# Exploring a minibinder against a bacterial porin

The target is a bacterial porin, possibly a single domain of the full protein.

Target sequence: MTRLLAFIALATGLAASPALGQTSTGAHSVQSGGGSQTHGERPHLLWPRGDWAFSMGAGTDNRSKDASKSLGDPYVSASADWEGEGGLFYAGAGAETIDAGGSDLQLEAFIGMQPELAGFDLDLSVTRQWRIDADPGADADNWEITANVSRSIGKASGRLQFQTSPDGAGATGRWTWVEARLGWTFTDRLKGTAAIGRREQQDSVDYTGWNAGVTWSMSRHLDLDLRWYDTNADPGASEAQYGSALVAAVNYAF

The site spans several strands of the porin and their neighboring loops. The binder is a 63-residue helical miniprotein that initially meets it mainly through helix 1.

Starting binder: MSRRVRQYLKLKRALKEAKKNGDPDYIDELYSASGSGSSDDEEIRPEARLYTREELQELMESV

The predicted pose of the binder on its target:
């Protein structure tokens, strides 16, 4: 509780402090239109240009790759994200509450790129994750590499996702994840999606997972999601972690 | 990066371009860019109506 409240306050403070949030204001881009070219030289900028966004989220179960990271318990999250000029490069950091390996807080940081090639959107990223106060001997750190290929045609959308880690958190060893996701845009504010994926791990349960749900974009700031999750993990696997759940979640960006 | 954050950043990028070009019909341009063959999970538009430049500025200032 106390660490959760502190995380929420930190994310709120970052959003309320322009000096911390990075800004594109200033003289780094002087308009040169119209015959007015006498404003002098653009200043040299030594820091990246781009846009920032921040978010806070909450949900009834913290699901990743269809399994619960919170043993079926509610969670909260926050993030700070940067996107470079043109939207090609991005970086960010975030935190979320979990219940895994003795840890109740996971932090992450990532960098990536999202080019468009031949009508497909690609997304390639590397993420580092830390589980705070994990049990002695638990693997508290993780690297993830992610590759997405996606496309939309009219109201329909599709994504293939591949992820891998050389040594996953929670003593899983090396793992891979492959997922296919399909979506349909019912209205400007309502989209349905369903996905199926396979996780294979060196030192833990392999499983197939799936989910289906709807996302309501209530405003430019707010998504609500309602989603059913399930997996086929072997008998004896934790029901809280691998069992089915109906999850409601919100995410607010600013 | 979450879906909502990606959509919000896409909106900020398009708003910046609209201000630079002086385009009063910004939301139609954003809609066209996001719907014309892009294969992004974040293709749900944030709002379903046209905004004036003043309204877009007000929405961005709420950040």
């Amino acid at each position: 509780m106390t660490r959760l409240l502190a995380f929420i306050a930190l994310a709120t403070g970052l959003a309320a402090s322009p000096a911390l949030g990075q800004t594109s204001t200033g003289a780094h881009s002087v308009q040169s239109g119209g015959g007015s070219q006498t404003h002098g030289e653009r200043p040299h900028l030594l820091w990246p240009r781009g846009d920032w966004a921040f978010s806070m989220g909450a949900g009834t179960d913290n699901r990743s790759k269809d399994a619960s990271k919170s043993l079926g318990d509610p969670y909260v999250s926050a993030s700070a994200d940067w996107e470079g000029e043109g939207g090609l490069f991005y970086a960010g950091a975030g935190a979320e509450t979990i219940d895994a390996g003795g840890s109740d807080l996971q932090l992450e940081a990532f960098i990536g790129m999202q080019p468009e090639l031949a009508g497909f959107d690609l997304d390639l990223s590397v993420t580092r994750q830390w589980r705070i106060d994990a049990d002695p001997g638990a693997d508290a750190d993780n690297w993830e590499i992610t590759a997405n290929v996606s496309r939309s045609i009219g109201k329909a959308s599709g994504r293939l996702q591949f992820q891998t880690s050389p040594d996953g958190a929670g003593a899983t060893g090396r793992w891979t994840w492959v997922e296919a996701r399909l979506g349909w845009t019912f209205t400007d504010r309502l989209k349905g999606t369903a996905a199926i994926g396979r996780r294979e791990q060196q030192d833990s349960v392999d499983y197939t997972g799936w989910n289906a749900g709807v996302t309501w974009s209530m405003s430019r700031h707010l998504d609500l999601d309602l989603r059913w999750y399930d997996t086929n993990a072997d008998p004896g696997a934790s029901e809280a972690q691998y069992g089915s759940a109906l999850v409601a979640a919100v995410n607010y960006a600013f | 990066m979450s879906r909502r954050v990606r959509q919000y950043l896409k909106l900020k990028r398009a708003l910046k371009e609209a201000k630079k070009n002086g385009d009063p019909d910004y939301i139609d341009e954003l809609y066209s860019a996001s719907g014309s063959g892009s294969s992004d999970d974040e293709e749900i538009r944030p709002e379903a109506r046209l905004y004036t430049r003043e309204e877009l500025q007000e929405l961005m200032e709420s950040v």

All structures and outcomes here are computed, so the verdicts reflect predicted interfaces and not measured affinities. Each variant is made from the best design so far and compared with it. Residues belong to the binder unless marked as the target's.

## L11Q

What happens when a helix 1 leucine becomes polar glutamine?

Prediction: The variant ranks worse. Leu11 rests against target Arg220, whereas the Gln11 variant has no reliable placement. Leucine may suit the hydrocarbon stem of that arginine better than an amide does.

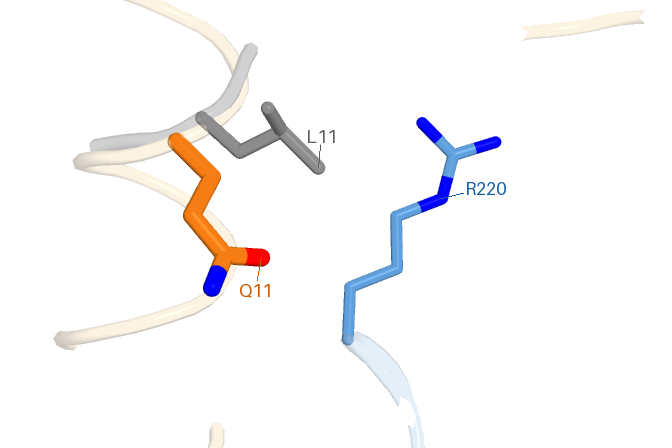
L11Q beside target Arg220, with the old side chain gray, the new one orange and target residues blue. In every panel, a dashed line is a polar contact in that particular model; the description keeps to bonds found in a majority of the models.

## M1S + L9V + K12W

How does the binder fare with smaller residues at 1 and 9 and tryptophan at 12?

Prediction: Predicted binding is far weaker. Met1, in the opening loop, lies against target Asp81 and Tyr90. In helix 1, Leu9 covers target Asp51, Trp52, Ala53 and Glu83, and Lys12 hydrogen-bonds to the target's Trp52 backbone. The variant's position is uncertain. Lost packing could contribute, but no single replacement can be blamed.

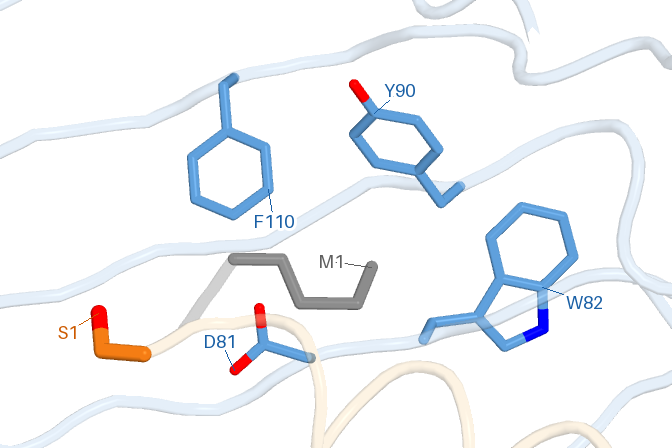
M1S, overlaid on the earlier pose, near target Asp81, Trp82, Tyr90 and Phe110.

## V5N + L11D + D40N

What follows from two polar replacements in helix 1 and one less charge in helix 3?

Prediction: The modelled interface deteriorates. Before the change, Val5 contacts target Asp81, Leu11 meets target Arg220, and Asp40 grazes target Asp121 and Ser150. Afterward, no dependable arrangement emerges. Aspartate could in principle pair with the arginine, but losing hydrophobic surface may matter more.

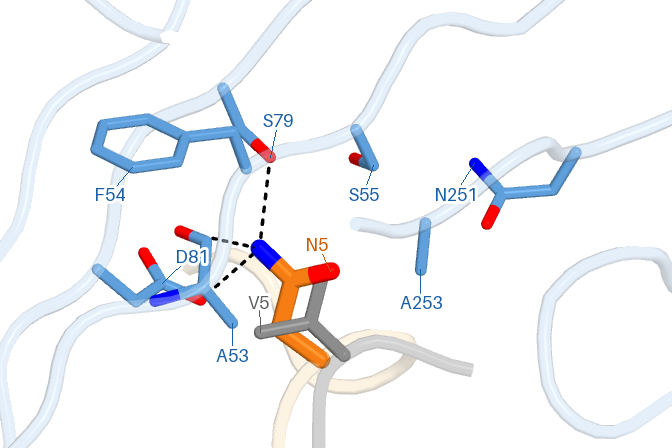
V5N among target Ala53, Phe54, Asp81 and Asn251.

## L9E

What does glutamate do at position 9 of helix 1?

Prediction: This replacement is computed to be strongly unfavorable. The model cannot place the variant with confidence. Leu9 sits on target Trp52 and Ala53, flanked by target Asp51 and Glu83, so glutamate probably sacrifices nonpolar packing while bringing like charges together.

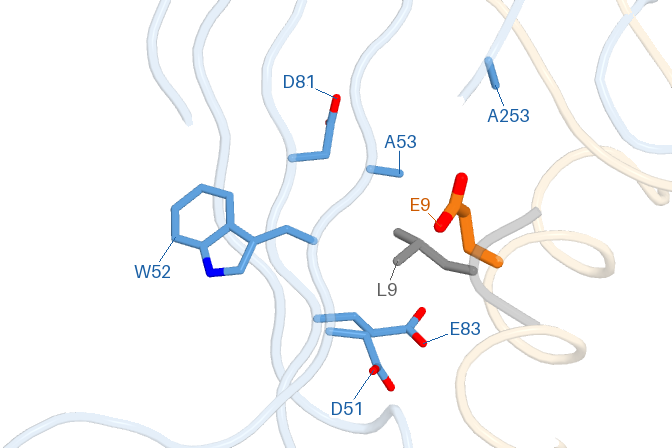
L9E, overlaid on the earlier pose, with target Asp51, Trp52, Ala53 and Glu83.

## R13Q

How does glutamine compare with arginine one helical turn farther along?

Prediction: Predicted affinity falls. Arg13 forms a salt bridge with target Glu83 and leans on the target loop at Gly86 and Gly87. With Gln13, the docking is unresolved. Glutamine can hydrogen-bond, but its shorter, neutral side chain presumably cannot replace the charge pair.

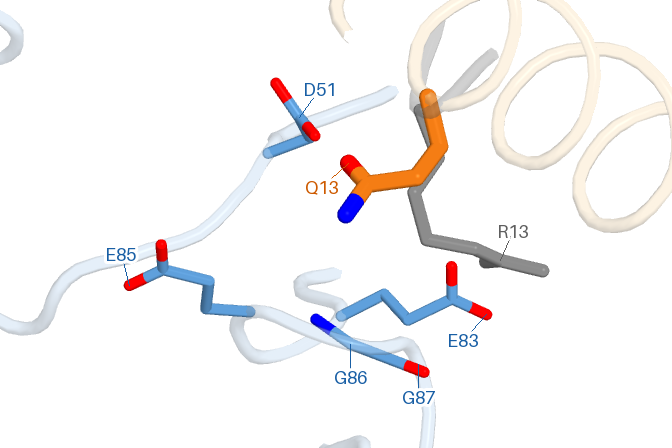
R13Q near target Glu83, Gly86 and Gly87.

## K16E

What is the effect of reversing a charge later in helix 1?

Prediction: Predicted binding is weaker. Lys16 pairs with target Asp51, while the Glu16 variant lacks a trustworthy bound model. Attraction has likely become repulsion.

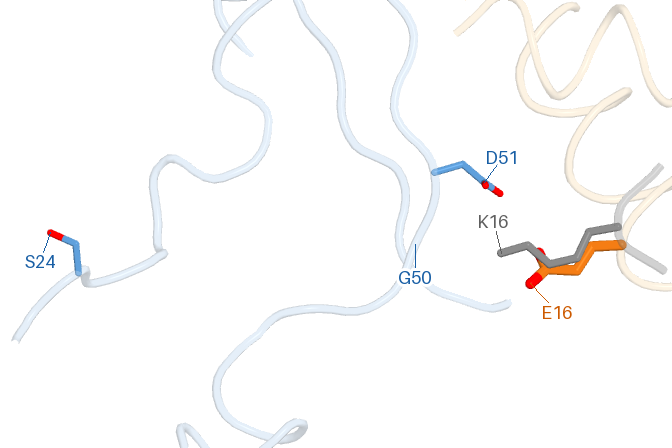
K16E near target Ser24, Gly50 and Asp51.

## R13M

How does long, nonpolar methionine fare at position 13?

Prediction: It ranks worse than arginine. The variant's placement is unclear, and methionine cannot reproduce the salt bridge to target Glu83. Together with R13Q, this suggests that neither polarity nor a flexible chain substitutes for positive charge here.

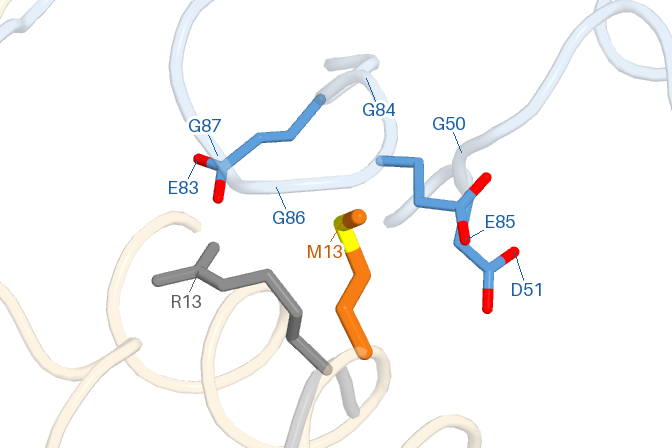
R13M beside target Glu83, Gly86 and Gly87.

## S39L + R45N + A48R

What comes of these replacements along helix 3?

Prediction: The ranking is about the same, and the starting design stays. None of these positions steadily touches the target, before or after. The binder does shift: Val5 reaches target Ala53, Lys12 target Asp51, and Leu50 target Arg220. Meanwhile, Arg4 loses packing with target Arg220 and Leu222, and Tyr8 leaves target His221. These changes may cancel.

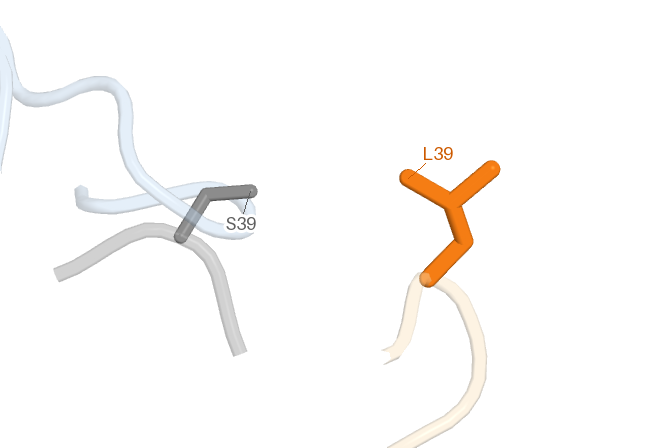
S39L, with the old binder overlaid on the new pose and no target residue near enough to draw.

## L11Y + R13N + K20N

What happens when helix 1 receives a tyrosine and two asparagines?

Prediction: The combination is computed to be unfavorable. It yields no credible bound structure. It removes Leu11 from target Arg220 and Arg13 from target Glu83, while Lys20 has no lasting contact to lose. Earlier results make the lost Arg13 charge a plausible cause, leaving tyrosine's own effect unknown.

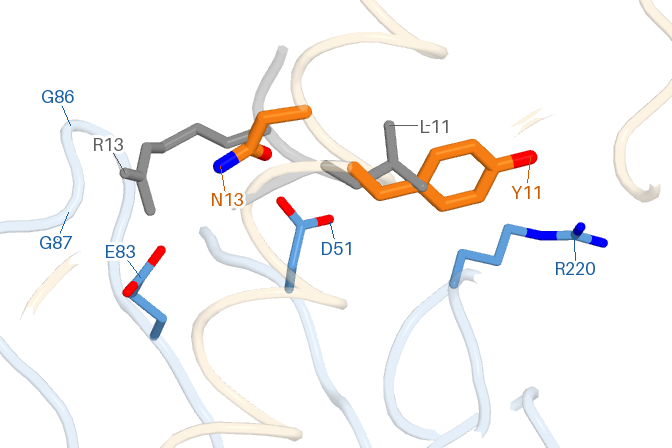
R13N and L11Y with target Asp51, Glu83, Gly86, Gly87 and Arg220.

## E47L

What does exchanging a helix 3 glutamate for leucine do?

Prediction: Predicted binding is far stronger, and this becomes the best design so far. Glu47 has no persistent target contact, but Leu47 settles against target Arg220, probably using its nonpolar stem.

The binder also moves. Arg4 gains a hydrogen bond to the target's Ser219 backbone, Lys12 meets target Asp51, and Lys16 pairs with target Glu85. Ser2 loses its hydrogen bond to target Asn251, and Arg4 its packing with target Arg220 and His221. The benefit may come from both the leucine contact and this repositioning.

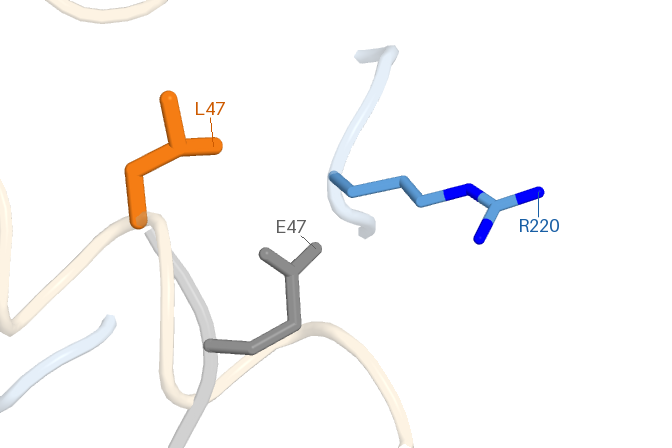
E47L beside target Arg220, with the old binder overlaid on the new pose.

## L9F

How does an aromatic ring compare with leucine at position 9?

Prediction: Predicted affinity is essentially unchanged, so the replacement is not kept. Phe9 retains leucine's contacts and extends to target Asp81 and Trp82. Val5 gains target Ala53, while Lys10 and Lys12 form salt bridges with target Asp121 and Asp51, respectively.

However, Tyr8 leaves target Phe254, Lys12 loses its hydrogen bond to target Trp52, and Lys16 loses its pairing with target Asp51. The ring appears to fit, with gains and losses balancing.

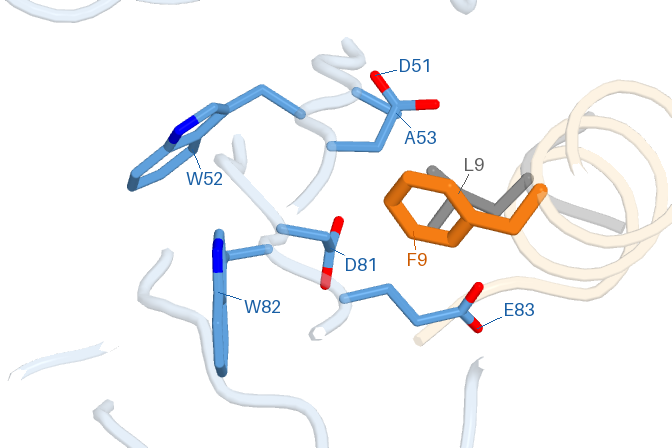
L9F against target Asp51, Trp52, Ala53, Asp81, Trp82 and Glu83.

## L9M + R13M + L50A

What results from two methionines in helix 1 and an alanine in helix 3?

Prediction: The modelled interface deteriorates sharply. No convincing complex emerges. The replacements affect Leu9 on the target's Trp52 patch, Arg13 at target Glu83, and Leu50 against target Arg189 and Arg220. R13M is unfavorable alone in the starting design and likely contributes, but the other effects cannot be separated.

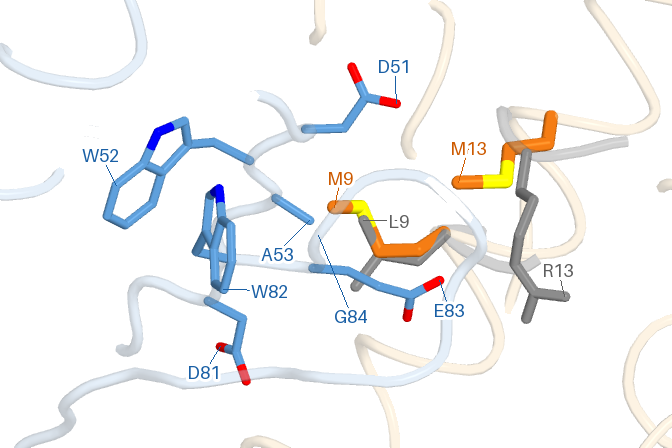
L9M and R13M near target Trp52, Ala53, Asp81 and Glu83.

## S2A + K12E + E55Y

How does a charge reversal in helix 1 fare alongside changes in the opening loop and helix 4?

Prediction: Predicted affinity falls steeply. Ser2 only brushes target Asn251, but Lys12 engages target Asp51 and the target's Trp52 backbone, and Glu55 forms a salt bridge with target Arg220. The variant cannot be positioned reliably. Repulsion between Glu12 and target Asp51 is plausible, though the lost Glu55 pairing could also matter.

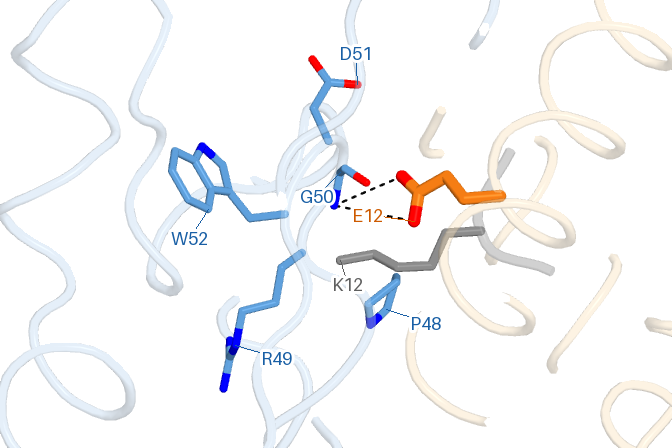
K12E near target Arg49, Asp51 and Trp52.

## L9F + E42K + P46Q

What happens when phenylalanine at 9 accompanies two helix 3 replacements?

Prediction: The modelled interface improves, and all three replacements carry forward. Phe9 again extends to target Asp81 and Trp82. Lys12 trades its backbone hydrogen bond for a salt bridge to target Asp51, which Lys16 gives up. Glu42 has no steady contact, whereas Lys42 lightly touches target Ile153 and Gly154. Gln46, like proline, rests on target Asp188.

Since L9F alone makes little difference, the gain probably involves the helix 3 replacements, perhaps together with it. Their slight contact changes do not explain it.

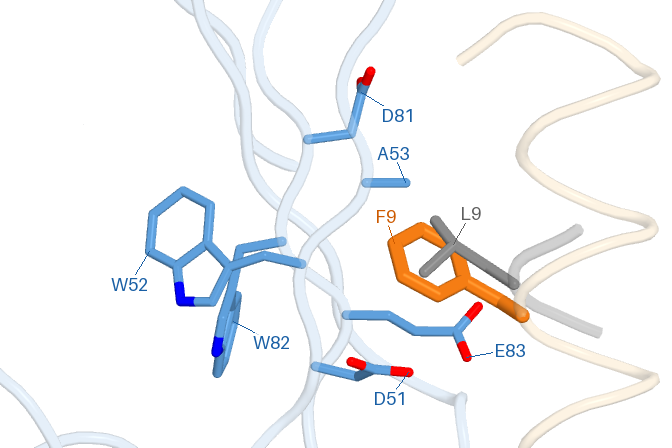
L9F with target Asp51, Trp52, Ala53, Asp81, Trp82 and Glu83.

## R4A + V5N + R6Y

What does rewriting the start of helix 1 do?

Prediction: The variant ranks worse. Arg4 hydrogen-bonds to target Ser217 and the target backbone at Ser219 and Arg220, and pairs with target Asp223. Ala4 makes only glancing contacts. Arg6 hydrogen-bonds to target Gln114 and pairs with target Asp123, while Tyr6 merely lies against the glutamine.

Asn5 keeps valine's contacts with target Ala53 and Asp81, adds hydrogen bonds to both, and reaches target Phe54. The arginine losses probably outweigh these additions, although no replacement is isolated.

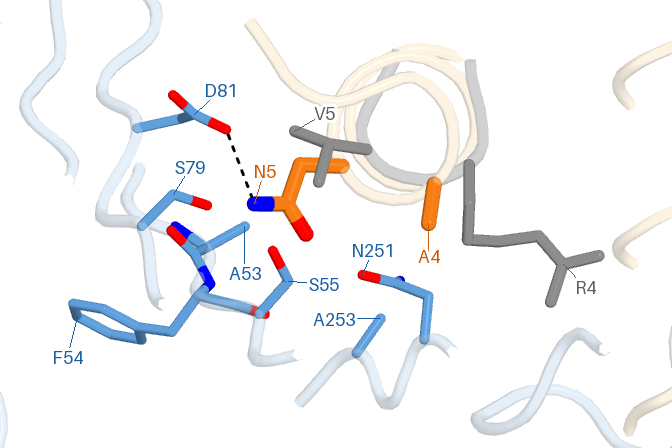
V5N and R4A near target Ala53, Asp81, Asn251 and Ala253.

## R3E + R49H + Y51M

What follows from altering charges in helices 1 and 3 and placing methionine in the loop at 51?

Prediction: Predicted binding holds about steady, and none of these is kept. Arg3 sits near the like charge of target Lys191, whereas Glu3 forms a salt bridge with it. Conversely, His49 reduces arginine's salt bridge with target Asp188 to a hydrogen bond and packing. Met51 preserves tyrosine's contact with target Arg220, but Glu55 loses that partner. The electrostatic changes may offset each other.

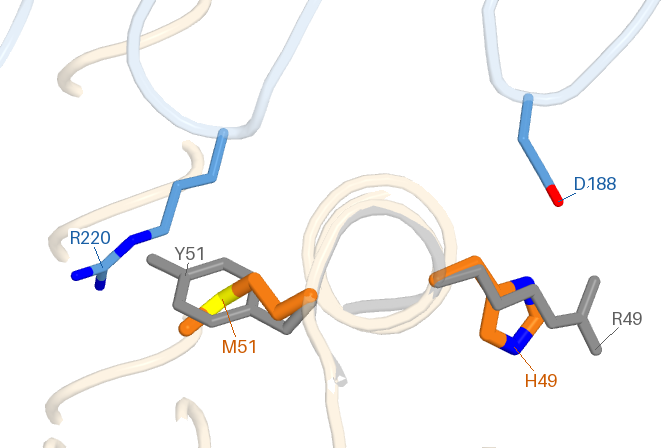
R49H and Y51M with target Asp188 and Arg220.

## Y8L + N21K + Y51M

How does replacing two tyrosines with nonaromatic side chains, plus adding a lysine in helix 1, turn out?

Prediction: Predicted affinity rises, and the variant is kept. In helix 1, Tyr8 contacts target Ala53, whereas Leu8 nestles against target Phe254. Position 21 has no steady contact either way, and Met51 stays on target Arg220. Arg4 gains packing with target Arg220 and Ala253, while Glu55 loses its salt bridge to the former. Leucine may fit this nonpolar spot better, but credit remains with the combination.

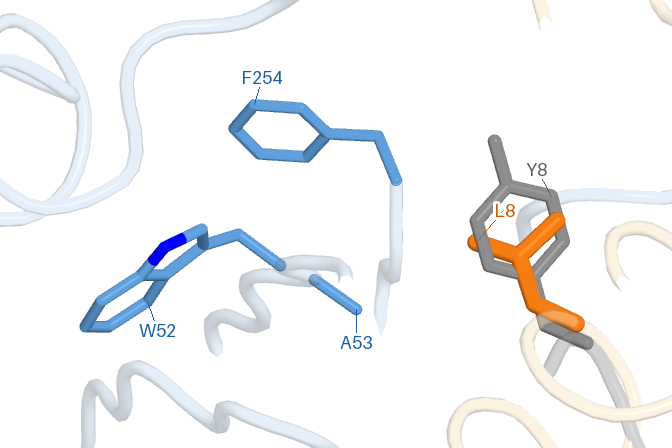
Y8L near target Trp52, Ala53 and Phe254.

## What the predictions favor

The best design overall carries Y8L + L9F + N21K + E42K + P46Q + E47L + Y51M. It ranks far better than the start, and its interface is confidently predicted.

Final binder: MSRRVRQLFKLKRALKEAKKKGDPDYIDELYSASGSGSSDDKEIRQLARLMTREELQELMESV

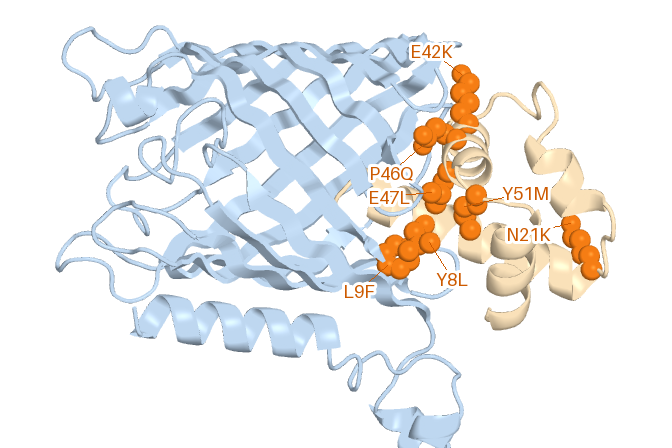
The final complex, with the target pale blue, the binder pale orange and side chains that differ from the start as orange spheres.

The predictions favor positive charges along helix 1: Arg4 at target Asp223, Arg6 at target Asp123, Lys12 at target Asp51 and Arg13 at target Glu83. Only Arg13 is tested alone among these. Between them, the favored design places nonpolar side chains: Val5 on target Ala53, Leu8 on target Phe254, and phenylalanine, or comparably leucine, at 9 over target Trp52.

A second patch surrounds target Arg220 with Leu47, Leu50 and Met51, with leucine at 47 the clearest individual gain. Nearby, Lys42 and Gln46 hydrogen-bond in the final model to the target backbone at Gly154 and Asp188, respectively.

The predictions argue against acidic residues at 9, 16 and probably 12, and against neutralizing position 13. They also favor retaining Leu11, although its target contact is absent from the final model.